# A minibinder against a bacterial pyridoxamine 5'-phosphate oxidase N-terminal domain-containing protein

The starting design, a 63-residue helical minibinder, laid its first helix across the target and ran a loop alongside it.

Target sequence: MTNNLSEIKLLLATKERPVAFLATVDNQGRPRVRPLNLMITPRGFYLATSRKSRKVAEVQNNSAVELVTLFPTEAGTGYLRLAGRAQEVKGEEKRHAVEETHYPVEVYWTGVEDPDLAVFRVDLERVEYIRPGEDDPLDVTPGFTEP

Starting binder: SFLRFLIIRVYFSMSPEKQKKAIKLIRKFMKENGKEDLGKLGDDEDEEFQMEILEKLKKFAKQ

Here is the predicted structure of the unmutated complex.
């Protein structure tokens, strides 16, 4: 008997420093995509970037985003697709996201409180899962958006 | 930027002990070159300097 949420949590937990591909919408309405170091916490998905980056300007103009992270296994490659809105977080939530994921802010910034470090939470609207080895997408949104 | 992504990937490849040393190495190199505020840079700014950081970090990771 398989619980999709528990299965996905296990796959996420086995990722060593997860990577996701983030899609944003630019000021001309065109999609932009780039890889990033995904921050996975018990409370949600976060990303950290420079405040002056193009992706921050894009999200500030249109907060709609989608991320995909892959599960490459011997059974095949699955994925988790996270659609929603990027919301900047500050204060304690920003600190917790950085600390819990051991995000290496000091490579570029003076510390977690550096105003040039921008951290966003993805407020999820839809979550889709393809189990490794299968090809049927599963809508697992209730498992991620409901208490 | 892609270089920032790669630099962080190399950092993550190291043990926690080497990670601490890597931070000191990067910050020292930045200071020596008057670049103490890389976090303020836009996506395409100082790409050559960021590439130097990436190469230093790769070399250190292999030691």
């Amino acid at each position: 008997m398989t619980n999709n949420l528990s299965e996905i949590k296990l796959l996420l937990a086995t990722k060593e420093r997860p990577v996701a591909f983030l899609a944003t919408v630019d000021n001309q309405g065109r999609p932009r995509v780039r890889p990033l170091n995904l921050m996975i916490t018990p409370r949600g998905f976060y990303l950290a970037t420079s405040r002056k980056s193009r992706k921050v300007a894009e999200v500030q103009n249109n907060s709609a985003v989608e991320l995909v992270t892959l599960f490459p296994t011997e059974a095949g490659t699955g994925y988790l697709r996270l659609a929603g809105r990027a919301q900047e977080v500050k204060g304690e939530e920003k600190r917790h996201a950085v600390e819990e994921t051991h995000y290496p802010v000091e490579v570029y910034w003076t510390g977690v409180e550096d105003p040039d470090l921008a951290v966003f939470r993805v407020d999820l609207e839809r979550v889709e899962y393809i189990r490794p080895g299968e090809d049927d997408p599963l809508d697992v949104t209730p498992g991620f958006t409901e208490p | 930027s892609f270089l920032r992504f790669l630099i962080i990937r190399v950092y993550f490849s190291m043990s926690p002990e080497k990670q601490k040393k890597a931070i000191k190495l990067i910050r020292k190199f930045m200071k020596e070159n008057g670049k103490e505020d890389l976090g303020k840079l836009g996506d395409d700014e100082d790409e050559e300097f960021q590439m130097e950081i990436l190469e230093k970090l790769k070399k250190f990771a292999k030691q």

Helix 1 covered the target's Val19, Pro35, Pro104 and Tyr108, while helix 2 reached its Glu106. The binder's loop hydrogen-bonded to the target's Ser50 and Tyr108 and formed salt bridges with its Arg54.

All structures and outcomes here came from computation, and no affinity was measured. Each step changed the binder and was compared with the parent sequence, the best design up to that point.

## Helix 1 and its surroundings

The first step, F2L, F12L and R27L, was predicted to be deleterious. The binder's Phe2 had rested on the target's Pro35 and Phe12 on its Arg17, Asn37 and Pro104, while Arg27 only grazed the surface. The variant could not be placed reliably, perhaps because leucines cover less area than aromatic rings.

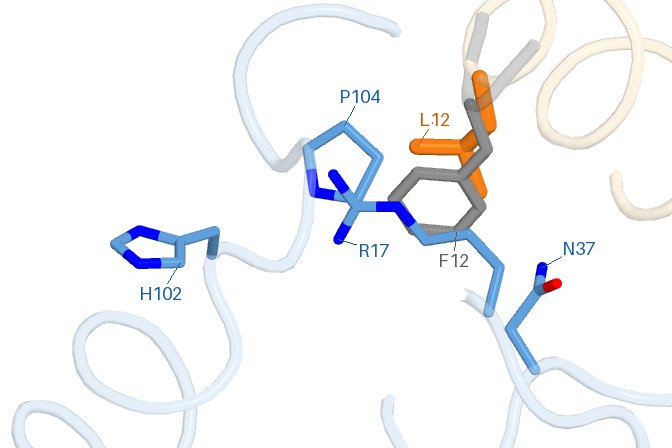
F12L near the target's Arg17, Asn37, His102 and Pro104, with the old side chain gray, the new one orange and target residues blue. Here and below, any dashes link polar atoms that lie close in one sampled model; the text goes by what most predictions agree on, which may be fewer bonds.

R9Q, L25M and D37N were predicted to stabilize the complex and became the parent sequence. Binder Gln9 kept the hydrogen bond to the target's Asn37 but released its Arg17 and Val19; Met25 made no lasting contact. The binder's Asp37 had sat near the target's Asp114 and Asp116, so neutralizing it plausibly relieved repulsion. Its replacement packed against the target's Tyr108 and Trp109, and binder Leu38 gained a backbone hydrogen bond with Tyr108.

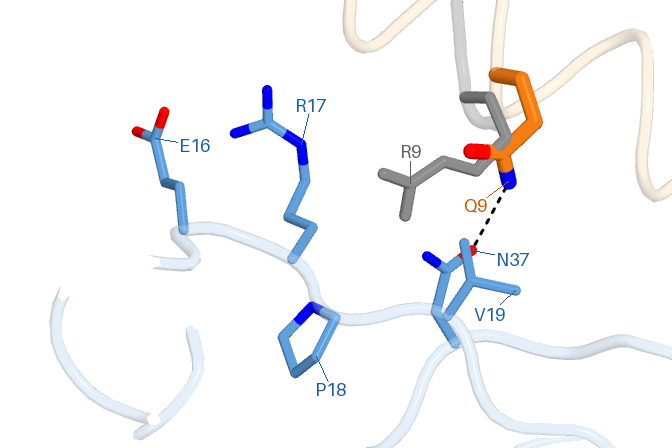
R9Q beside the target's Arg17, Val19 and Asn37.

Next came I8L and E52K, predicted to be beneficial and carried forward. Binder Leu8 kept the target's Pro104 and Tyr108 but left Tyr103, and position 52 stayed off the interface. Leucine's shape may have fitted better, though the contacts showed no clear gain.

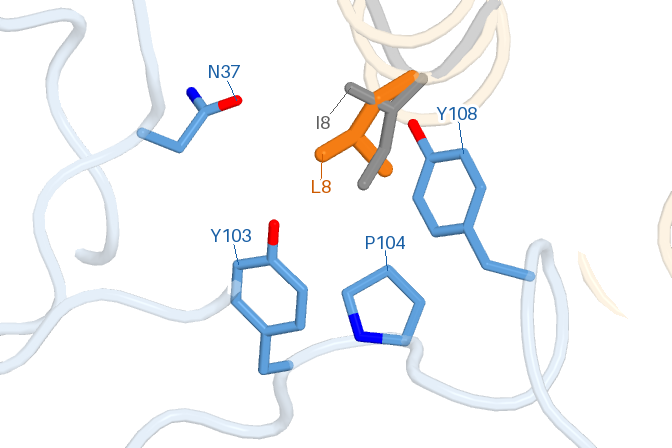
I8L among the target's Asn37, Tyr103, Pro104 and Tyr108.

## The binder's outer positions

M30A with K59E was predicted to be neutral, so the parent sequence stayed. Neither position, in helices 2 and 3, engaged the target before or after. A new hydrogen bond from binder Leu8's backbone to the target's Tyr108 brought no evident benefit.

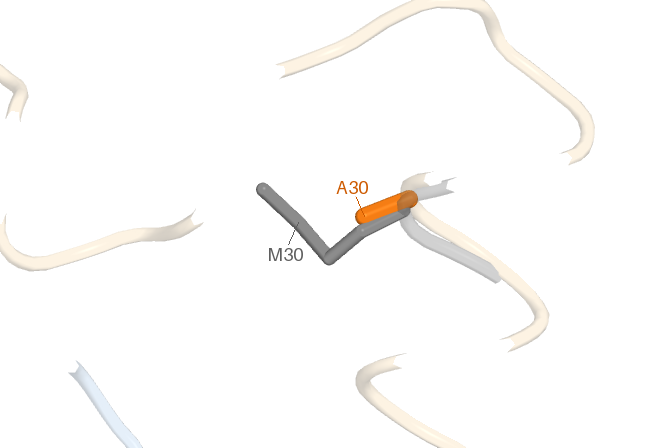
M30A, with no target residue close enough to draw.

S15P and E55N were also predicted to be neutral and were not kept. These loop and helix 3 positions had no persistent target contact in either form, which probably explained the tolerance.

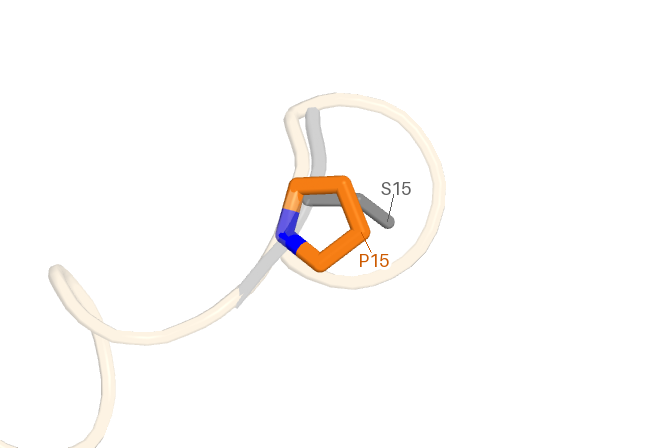
S15P, with no target residue nearby to draw.

## Around the target's Tyr108

R4Y and Y11L were predicted to destabilize the complex greatly. Binder Arg4 had packed against the target's Tyr108 and hydrogen-bonded to it through its own backbone, while Tyr11 covered Pro104 and Val107. With a ring added at one site and removed at the other, no dependable binding arrangement emerged.

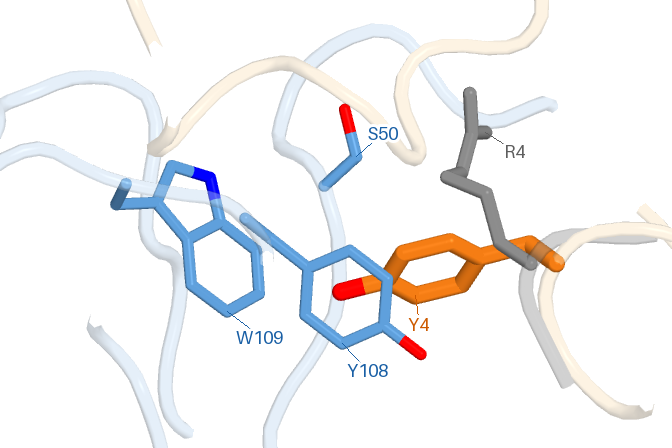
R4Y laid onto the earlier design's pose, near the target's Ser50, Tyr108 and Trp109.

The pair R4L and G39Q was predicted to be deleterious. Binder Leu4 preserved arginine's contacts. Gln39 packed against the target's Ser50, Tyr108 and Trp109, but lost glycine's backbone hydrogen bonds to Ser50 and Tyr108. The salt bridge from binder Lys40 to the target's Asp116 also disappeared, suggesting that a side chain here displaced the loop.

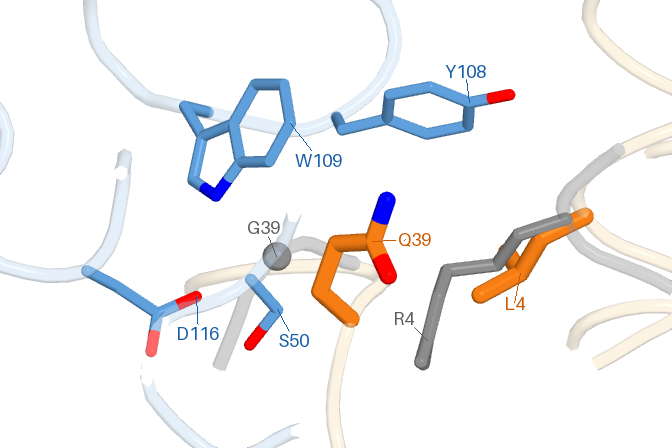
G39Q and R4L with the target's Ser50, Tyr108, Trp109 and Asp116.

N37V and D43N were predicted to be strongly deleterious. Binder Val37 no longer reached the target's Tyr108 or Trp109. Asp43 had held the target's Arg54 by a salt bridge and a backbone hydrogen bond, whereas uncharged Asn43 merely brushed its Lys52. Backbone bonds from binder Leu38 and Gly39 were lost too, as though the loop had loosened.

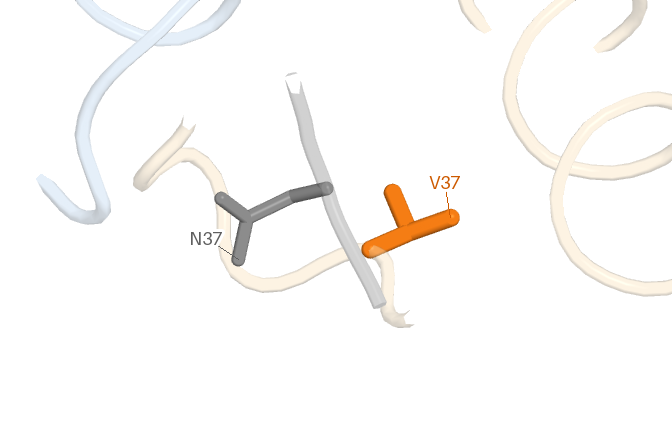
N37V, with the old binder laid onto the new pose and no target residue close enough to draw.

Combining F5N and L38Q was predicted to destabilize the complex severely. The binder's Phe5 had covered the target's Val19, Pro35 and Leu36, and Leu38 had lain against its Tyr108. The variant found no convincing placement, probably because polar amides suited these nonpolar contacts poorly.

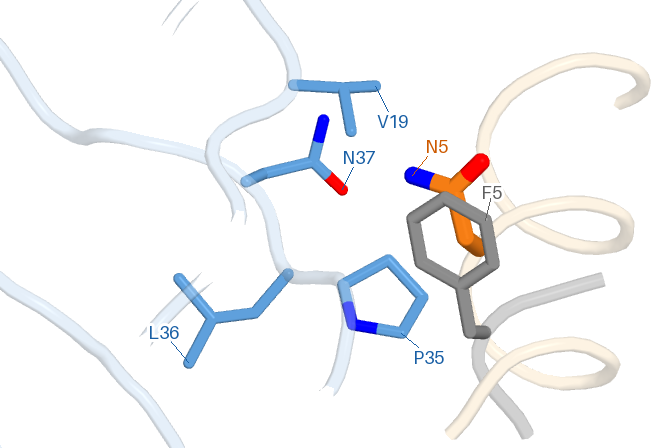
F5N near the target's Val19, Pro35, Leu36 and Asn37.

## The target's Pro104 patch and the binder's helix 2

Y11F with R27A was predicted to be highly deleterious. Binder Phe11 still covered the target's Pro104 and Val107. By now Arg27 had been packing against the target's Glu106 and hydrogen-bonding to the backbone of Trp109 and Thr110, all of which alanine lost. That seemed the likelier cause, although the missing tyrosine hydroxyl could have contributed.

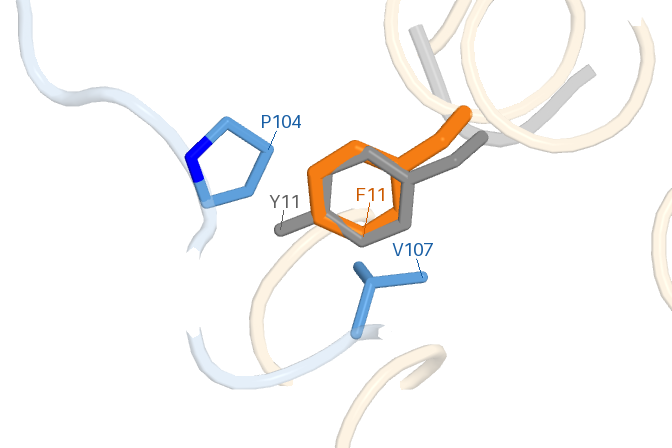
Y11F against the target's Pro104 and Val107.

R4M, Y11H and F12I were together predicted to be deleterious. Binder Met4 and His11 retained their predecessors' contacts, while Ile12 kept the target's Arg17 and Pro104 but lost its Asn37. The smaller side chains may have filled this surface less completely.

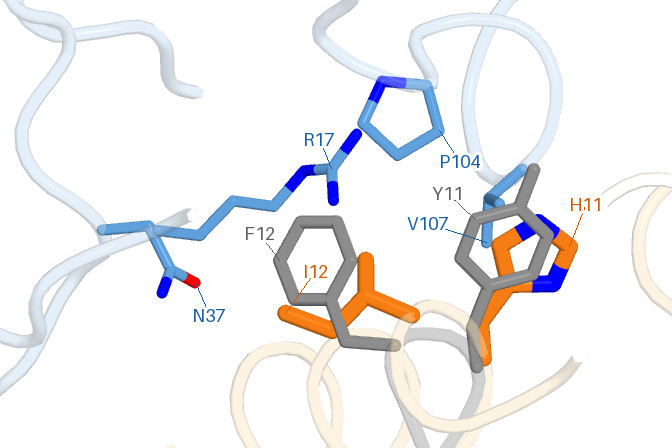
F12I and Y11H near the target's Arg17, Asn37, Pro104 and Val107.

The step R4L, Y11L and R27V was predicted to destabilize the complex markedly, leaving its arrangement uncertain. Binder Leu4 had earlier maintained contact with the target's Tyr108. Suspicion therefore fell more on losing the ring over its Pro104 and Val107, and the arginine that bonded to its Trp109 and Thr110.

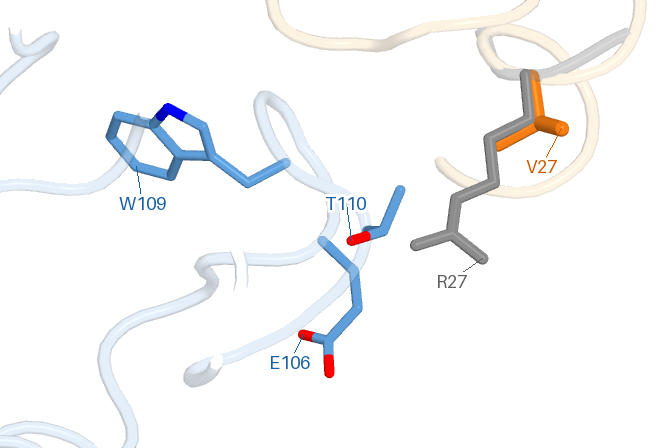
R27V laid onto the earlier design's pose, beside the target's Glu106, Trp109 and Thr110.

## Helix 1 and the binder's loop

F2Y, F12P and G42E were predicted to be strongly deleterious, and no trustworthy complex formed. Binder Phe2 had touched the target's Pro35, and Gly42 had skimmed its Lys52. Proline at position 12 removed the ring lying over the target's Arg17, Asn37 and Pro104 and, lacking a backbone NH, may also have distorted the helix.

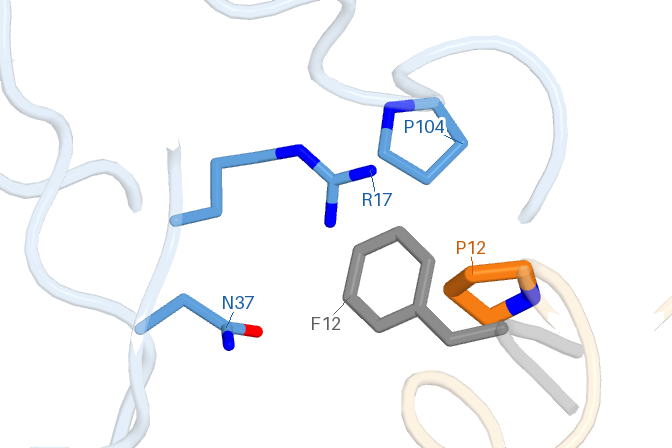
F12P near the target's Arg17, Asn37 and Pro104.

For F5Y, L8Q and D44L, the step was predicted to destabilize the complex greatly. It added polarity where binder Phe5 had met the target's Val19, Pro35 and Leu36 and where Leu8 had met Pro104 and Tyr108. It also removed the charge that paired Asp44 with the target's Arg54. Any of these could explain why the binder lacked a well-defined position.

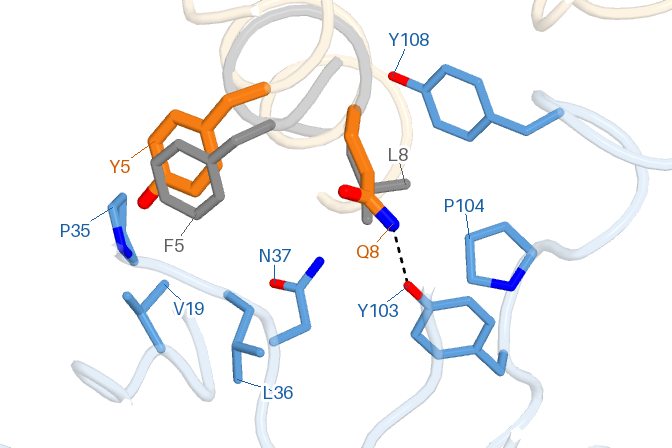
F5Y and L8Q near the target's Val19, Pro35, Leu36, Pro104 and Tyr108.

N37D and L41E were predicted to be deleterious. Binder Glu41 gained a backbone hydrogen bond to the target's Ser50, which leucine had only grazed, but Asp37 lost asparagine's packing against Tyr108 and Trp109. Binder Leu8 left Tyr108 as well. Restoring a negative charge near the target's aspartates plausibly brought back the repulsion.

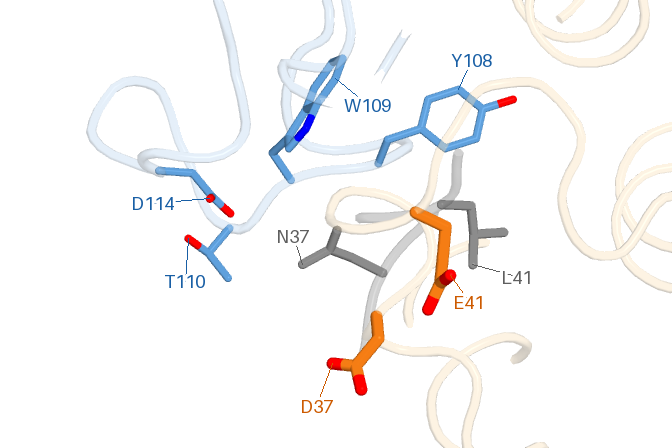
N37D and L41E, with the target's Tyr108, Trp109, Thr110 and Asp114.

The changes Y11F, F12M and I23V were predicted to destabilize the complex. Binder Phe11 and Met12 kept their partners around the target's Pro104, and Val23 still touched its Glu106, though Arg27 stopped packing there. Such similar contacts left the decline largely unexplained.

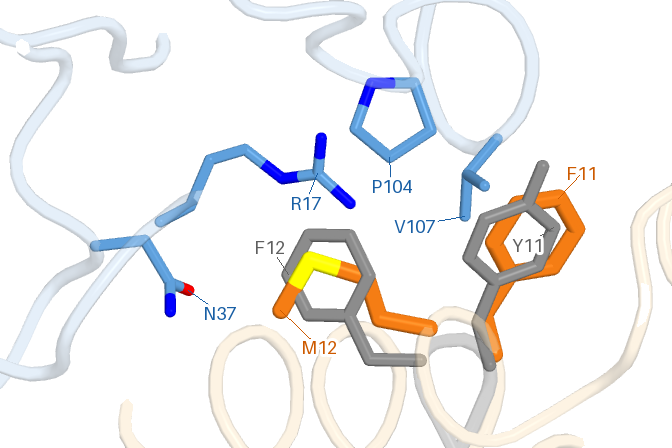
F12M and Y11F beside the target's Arg17, Asn37, Pro104 and Val107.

R4Y, L8V and D44Q were predicted to be severely deleterious, with no reliable placement. Binder Arg4 and Leu8 had both pressed against the target's Tyr108, where a bulky ring and a shorter valine may have fitted poorly. Glutamine also could not reproduce Asp44's salt bridge to the target's Arg54.

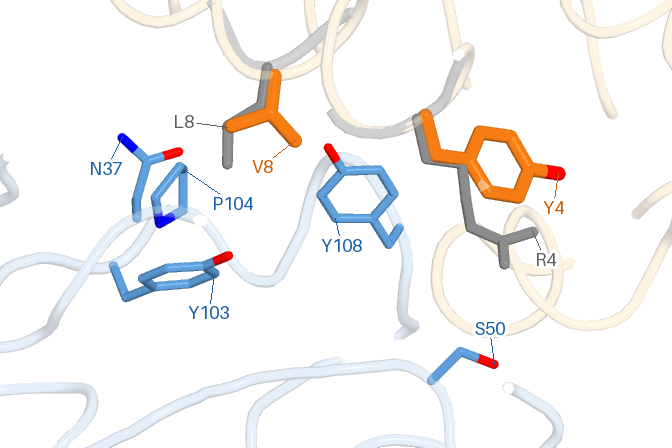
L8V and R4Y laid onto the earlier design's pose, near the target's Ser50, Pro104 and Tyr108.

## The outer helices and the Tyr108 patch

M30A with K56L was predicted to be beneficial and became the parent sequence. Neither binder position had a lasting target contact before or after, so the interface offered no explanation. M30A had earlier appeared in a neutral pair, which hinted at K56L without isolating it.

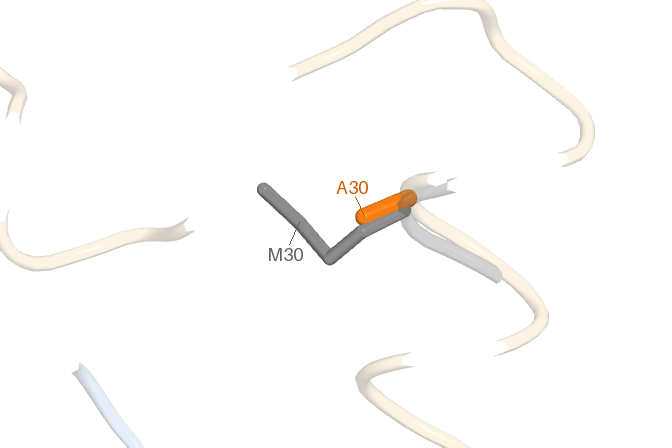
M30A, with no target residue within drawing range.

L8I and G42W were predicted to be strongly deleterious. Binder Ile8 kept the target's Tyr108 but traded Pro104 for Val107, and Trp42 reached Tyr108 where glycine had skimmed Lys52. Binder Gly39 lost its hydrogen bond to the target's Ser50, and Asp43 its bond to Arg54's backbone. The large indole may have pushed the loop aside.

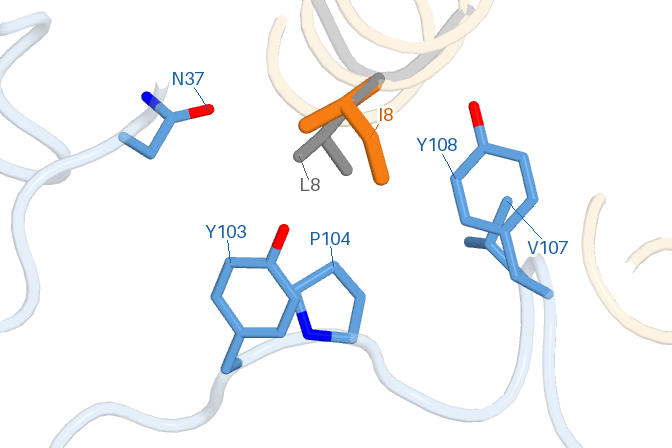
L8I among the target's Pro104, Val107 and Tyr108.

## What the target wanted from a binder

The best design carried I8L, R9Q, L25M, M30A, D37N, E52K and K56L. It was predicted to be far better than the start, with a confidently modelled interface.

Final binder: SFLRFLILQVYFSMSPEKQKKAIKMIRKFAKENGKENLGKLGDDEDEEFQMKILELLKKFAKQ

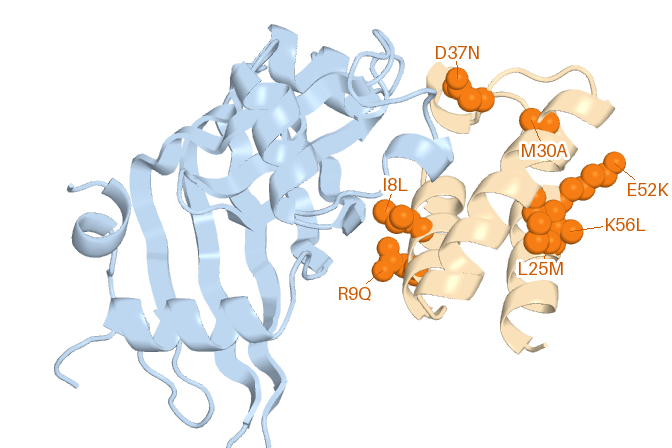
The whole final complex, with the target pale blue, the binder pale orange and side chains that differ from the start as orange spheres.

Because changes came in groups, preferences at single positions remained inferences. On the binder's helix 1, the predictions favored Phe2, Phe5, Leu8, Tyr11 and Phe12 over the largely nonpolar surface spanning the target's Val19, Pro35, Pro104, Val107 and Tyr108. Binder Arg4 lay against Tyr108, and Gln9 hydrogen-bonded to the target's Asn37. On helix 2, they favored Ile23 against the target's Glu106 and a long hydrogen-bond donor, Arg27, reaching the backbone of Trp109 and Thr110.

In the binder's loop, they favored neutral, polar Asn37 and hydrophobic Leu38 beside the target's Tyr108, with glycines at 39 and 42. Complementary charges completed the interface: binder Lys40 with the target's Asp116, Asp43 and Asp44 with its Arg54, and Glu45 with its Lys52.

The predictions argued against shrinking helix 1's aromatic residues, placing polar groups on nonpolar contacts, shortening Arg27, adding bulk at the loop glycines, neutralizing the acids facing the target's Arg54, or putting an acid near its Asp114 and Asp116.